# A nanobody on the helical face of an acyl carrier protein

The nanobody in this study covers a helical stretch of an acyl carrier protein from Caulobacter, together with the loops on either side. This surface mixes leucine and methionine side chains with polar and charged ones. All structures and binding effects described here are computed, not measured.

Target sequence: MPLEVIEGDCARLSPDGLAPDDPVVATVAAFVLQTLQPYAPAGQIVTPTTDITTDLHIDSLSVMNAVLDIEDRFDISVPLNRLAQFRTAEDLAAYIVSRLGKH

Starting nanobody: EVQLVESGGGLVQTGGSLRLSCTASGSISSFRFMGWYRQVPGTQYELVAGITSGGRLIYEDSVKGRFTISRDNAKNTLYLQMNSLKPEDTGMYYCAGVYKEDGSKSWGQGTQVTVSS

Residues are numbered sequentially along each chain, without an antibody numbering scheme. Each design mutates the running best, initially the starting nanobody, and is compared with it.

## The middle of the helical face

The first design changes Val98 to Thr in the binder's CDR3, and the variant is predicted to be a better binder than the starting nanobody. Valine packs against target Leu61 and Asn65. Threonine, similar in shape, keeps that packing and adds a hydrogen bond to Asn65, although binder Arg32 loses its own to that residue. A small, partly polar side chain probably suits this boundary between a leucine and an amide. Thr98 is carried forward.

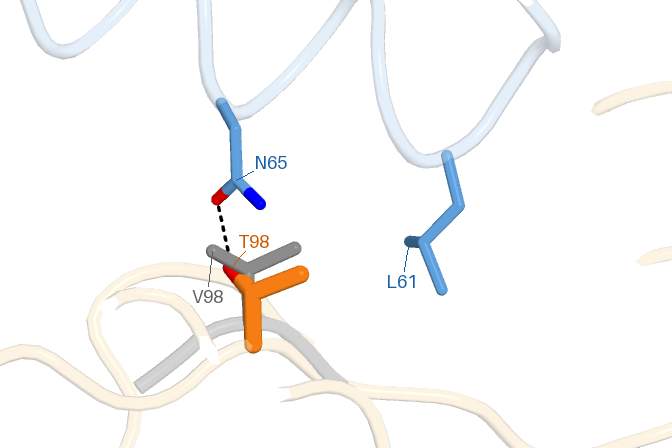
Val98 to Thr beside target Leu61 and Asn65, with the old side chain in gray, the new one in orange and target residues in blue. In every panel, a dashed line is a polar contact in that particular model; the text goes by what most predictions agree on, which may be fewer bonds.

With Thr98 to Phe included, the binder is expected to underperform the running best. The ring still lies against target Leu61 and Asn65 but cannot supply threonine's hydrogen bond, and the backbone of binder Gly103 loses its bond to Asn65 too. New hydrogen bonds from binder Arg32 and Tyr45 apparently do not compensate, so Thr98 stays.

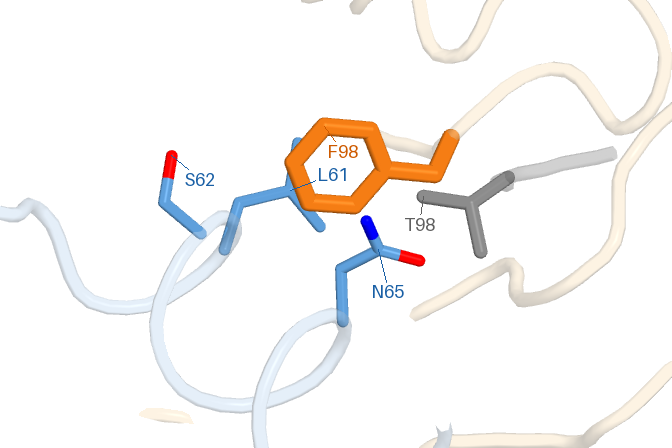
Thr98 to Phe, with target Leu61, Ser62 and Asn65.

## The acidic end of the helix

Arg56 to Gln in CDR2 and Gly103 to Asn in CDR3 come together, and the variant's predicted affinity is far lower than that of the running best. Beforehand, Arg56 forms a salt bridge with target Glu71, and the Gly103 backbone bonds to target Asn65. The variant has no reliable modelled placement on the target. Losing the charge is a plausible cause, but the mutations cannot be judged separately.

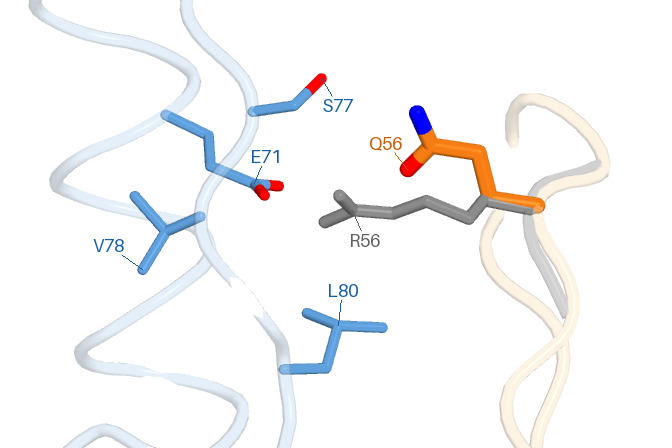
Arg56 to Gln, overlaid on the earlier design's pose, with target Glu71, Ser77, Val78 and Leu80.

Predicted binding after Arg56 to Tyr alone is much weaker. Tyrosine can donate a hydrogen bond but has no positive charge to pair with target Glu71, and no trustworthy complex emerges. Replacing this arginine is thus enough to unsettle the model.

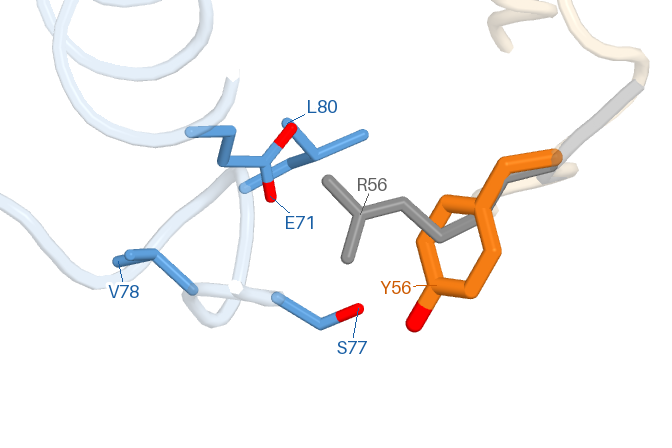
Arg56 to Tyr, superimposed on the earlier pose, near target Glu71 and Leu80.

With Arg56 to Ile, the binder is predicted to grip the target far less well. A hydrophobic side chain might seem suited to nearby target Leu80, but isoleucine is short and cannot form the salt bridge to Glu71. The binding mode is again uncertain, and Arg56 remains.

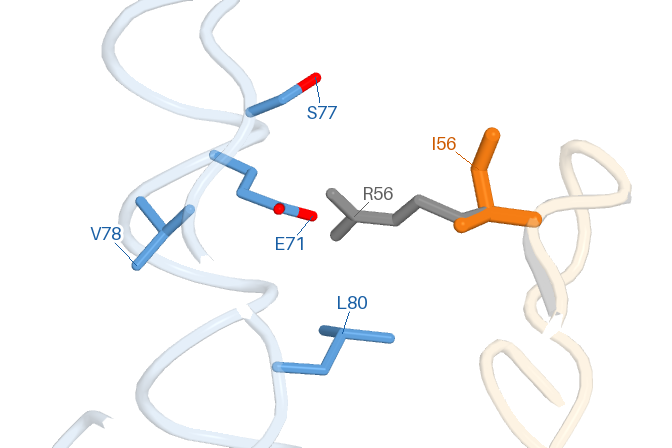
Arg56 to Ile, laid over the earlier pose, with target Glu71, Val78 and Leu80.

Applied to the binder's CDR1, Arg32 to Tyr is predicted to be highly detrimental to binding. Arginine packs against target Leu68 while forming salt bridges with Asp69 and Asp72. An aromatic ring could in principle supply the packing but not the charge, which may be why the variant finds no convincing position.

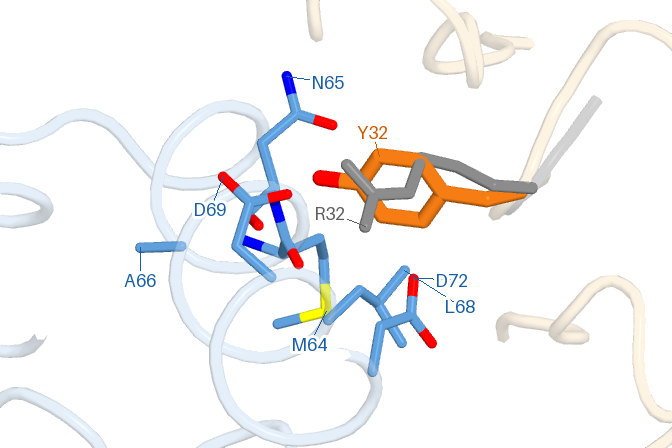
Arg32 to Tyr, overlaid on the earlier pose, with target Leu68, Asp69 and Asp72.

Changing Gly103 to Gln gives a variant predicted to bind better than the running best. Glycine offers only its backbone hydrogen bond to target Asn65. Glutamine retains it, packs against Asn65 and reaches target Asp69 with a further hydrogen bond, while binder Tyr45 gains a backbone bond to target Ser60. A long polar side chain appears to use surface that glycine leaves unoccupied. Gln103 joins Thr98 in the running best.

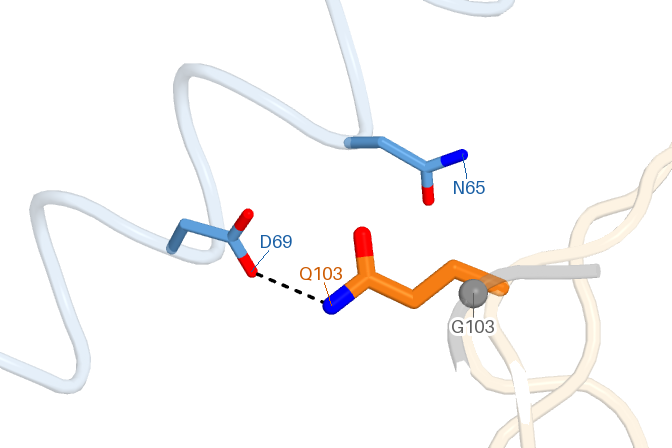
Gly103 to Gln, with target Asn65 and Asp69.

## The hydrophobic patch and its charged borders

When Phe33 to Trp is included in CDR1, the binder is expected to fall behind the running best. Phenylalanine rests on target Leu61 and Met64. Tryptophan keeps these contacts, extends to Leu68 and hydrogen-bonds to Asn65, and binder Tyr37 gains a bond to the backbone of target Ser60. However, binder Gln103 loses its hydrogen bonds to target Asn65 and Asp69. The larger ring may gain its contacts at a neighbor's expense, and Phe33 is kept.

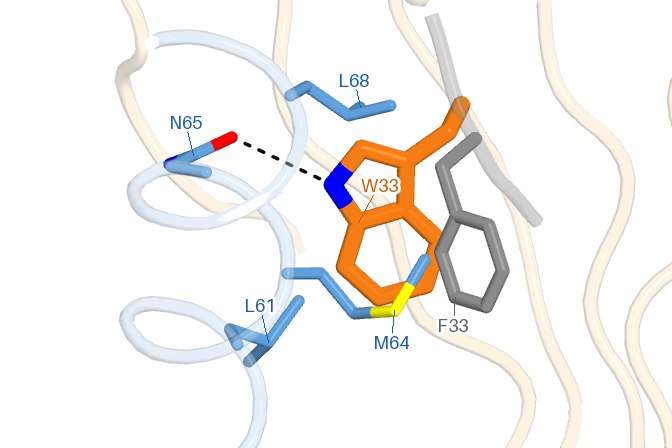
Phe33 to Trp, with target Leu61, Met64, Asn65 and Leu68.

The Arg32 to Gly variant has a far lower computed affinity than the running best. Removing the side chain leaves nothing to pack on target Leu68, bond to its backbone or pair with Asp69 and Asp72, and no dependable complex results. Since tyrosine also fares poorly here, the requirement seems to be for arginine's charge and reach rather than bulk alone.

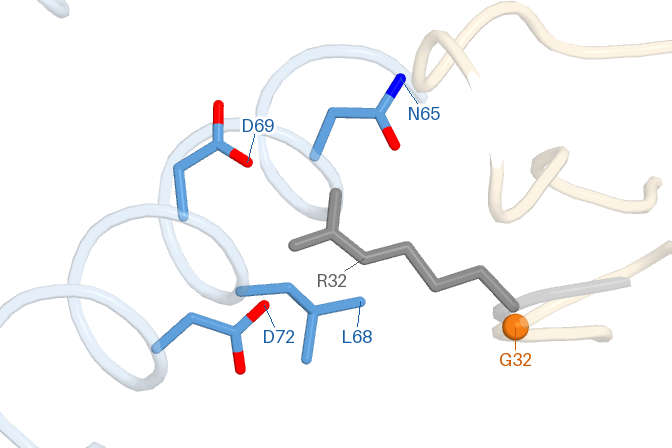
Arg32 to Gly, superimposed on the earlier pose, with target Leu68, Asp69 and Asp72.

Binding after Lys105 to Tyr in CDR3 is predicted to be much weaker. In the running best, the lysine lies along target Leu61, hydrogen-bonds to Ser62 and forms a salt bridge with Asp59. The tyrosine variant cannot be placed with confidence. A flexible chain with a charged tip probably fits this mixed surface better than a rigid, neutral ring.

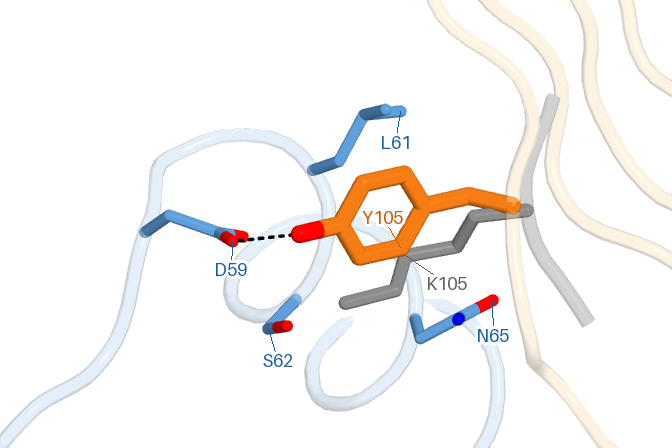
Lys105 to Tyr, with target Asp59, Leu61, Ser62 and Asn65.

With Arg56 to Leu and Lys105 to Asn together, the modelled grip on the target is far worse. The pair removes the charges that meet target Glu71 and Asp59, along with the long chains that rest on target Leu80 and Leu61. No reliable arrangement is found. This agrees with earlier results at both positions, though each mutation's share is unknown.

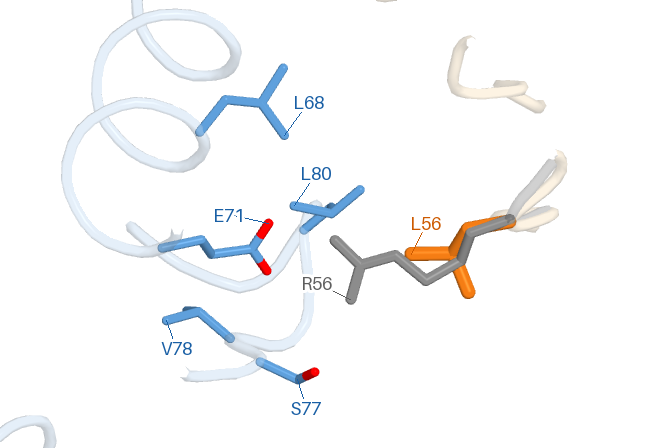
Arg56 to Leu, laid over the earlier pose, with target Leu68, Glu71 and Leu80.

## Around the Leu80 loop

Applied to CDR2, Tyr59 to Glu is predicted to be roughly neutral for binding. Tyrosine only grazes target Asn81, and glutamate makes no lasting contact, so this side chain seems to contribute little. The running best keeps Tyr59.

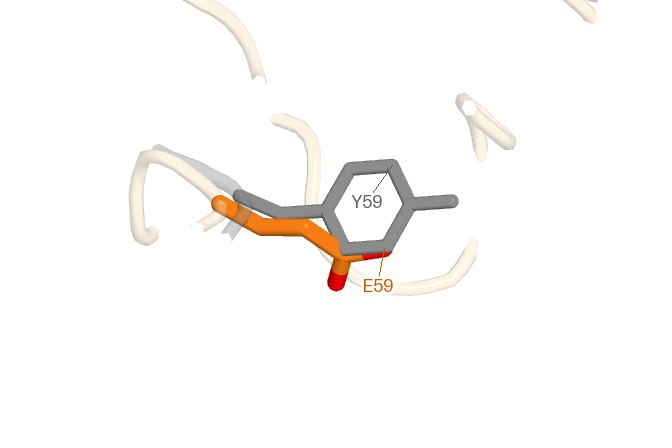
Tyr59 to Glu, with no target residue near enough to be drawn.

The design combining Thr52 to Arg in CDR2 with Ser106 to Arg in CDR3 is predicted to be a much worse binder than the running best. The original residues merely brush target Leu80 and Leu61, respectively. Arg52 packs on target Leu68 and forms a salt bridge with Glu71, while Arg106 finds no steady partner. Binder Phe33 and Leu47 gain packing, but Gln103 loses its contacts with target Asn65, and Arg32 its bond to the target Leu68 backbone. The contacts do not readily explain so large a drop, and neither mutation is carried forward.

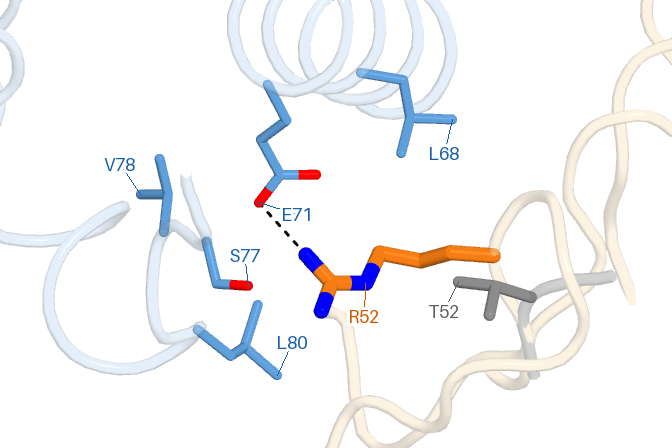
Thr52 to Arg, with target Leu68, Glu71 and Leu80.

## The CDR3 and CDR1 contacts along the helix

As long as Gly97 to Ile and Gln103 to Lys are both included in CDR3, the binder is expected to outbind the running best. Position 97 scarcely meets target Leu61 before or after. Lys103 keeps the backbone bond to target Asn65, gives up glutamine's packing there, and replaces the hydrogen bond to Asp69 with a salt bridge.

Elsewhere, binder Arg32 regains its bond to target Asn65, and Tyr45 loses its bond to target Ser60. Binder Asp61 pairs with target Arg82, although binder Lys64 brings a like charge close to that arginine. The charge pair at 103 is a plausible contributor, but Ile97 could also matter by shaping the loop. Both mutations are carried forward.

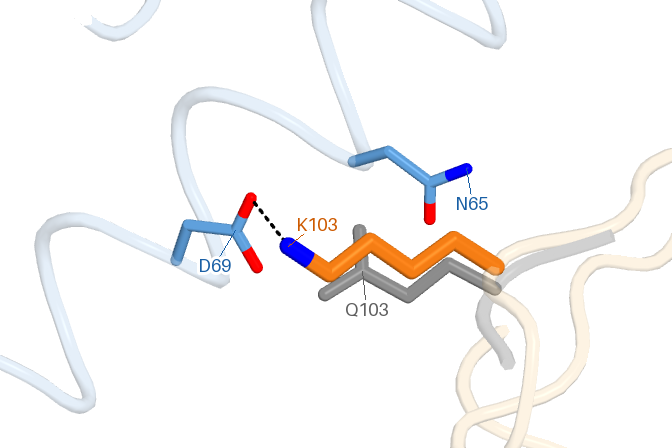
Gln103 to Lys, with target Asn65 and Asp69.

The variant with Phe33 to Tyr and Lys103 to His has a much lower predicted affinity than the running best. Tyr33 adds target Leu68 to the packing on Leu61 and Met64. Histidine, shorter than lysine and mostly uncharged, holds neither target Asn65 nor Asp69. Binder Arg32 also loses its bond to target Asn65, and Tyr37 its packing on target Leu61. Either mutation could be responsible, and both are dropped.

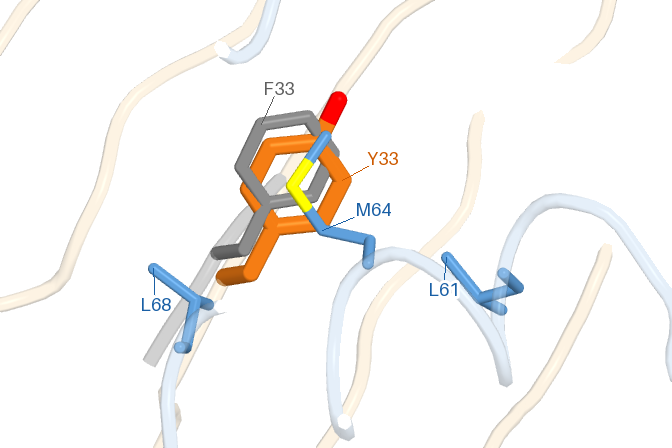
Phe33 to Tyr, with target Leu61, Met64 and Leu68.

Computed binding after Phe33 to Ile is far weaker, with no well-defined complex. Isoleucine is hydrophobic, but its branched chain probably cannot cover target Leu61 and Met64 as the flat ring does. Together with the tryptophan result, this suggests that size and shape both matter here.

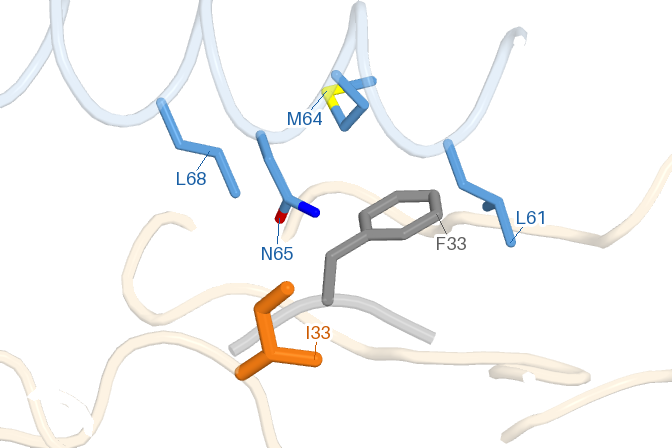
Phe33 to Ile, with target Leu61, Met64, Asn65 and Leu68.

With Arg56 to Val, the binder is predicted to hold the target far less well. Arginine both pairs with target Glu71 and packs on Leu80, whereas valine is short and neutral. Like every other variant at this position, this one lacks a credible pose, and Arg56 stays.

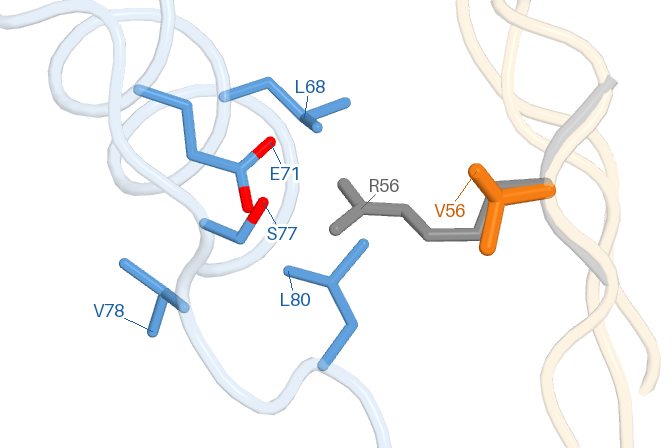
Arg56 to Val, overlaid on the earlier pose, with target Leu68, Glu71 and Leu80.

## The complete interface

The best design overall carries Gly97 to Ile, Val98 to Thr and Gly103 to Lys. It is predicted to bind far better than the starting nanobody, although confidence in its modelled interface is only moderate.

Final nanobody: EVQLVESGGGLVQTGGSLRLSCTASGSISSFRFMGWYRQVPGTQYELVAGITSGGRLIYEDSVKGRFTISRDNAKNTLYLQMNSLKPEDTGMYYCAITYKEDKSKSWGQGTQVTVSS

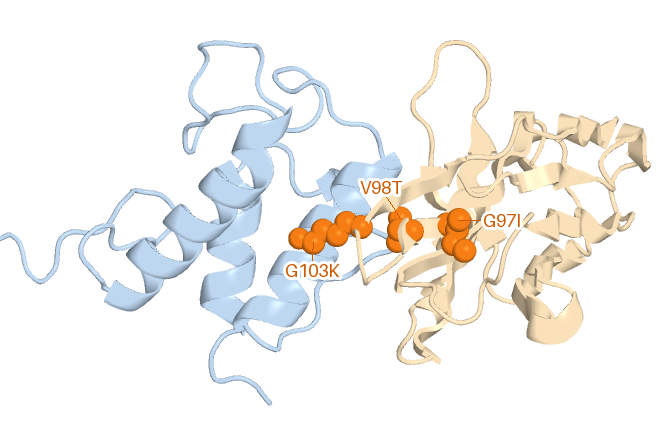
The whole final complex, with the target in pale blue, the binder in pale orange and the side chains that differ from the start as orange spheres.

The predictions favor a close-fitting hydrophobic center bordered by long, positively charged side chains. Binder Phe33 covers target Leu61 and Met64, with Tyr37, Ala96 and Trp107 also gathered around Leu61. Position 98 does best with a small side chain that both packs and hydrogen-bonds to target Asn65.

Around this center, binder Arg32 meets target Asp69 and Asp72, Arg56 meets Glu71, and Lys105 meets Asp59. Position 103 favors a long hydrogen-bond donor that reaches target Asp69, either glutamine or, in company with Ile97, lysine.

The predictions argue against neutral replacements at binder positions 32, 56 and 105, a bulky ring at 98, and tryptophan or isoleucine at 33. They also favor preserving the CDR3 bonds to target Asn65, since designs that add contacts elsewhere while losing these are predicted to bind less well.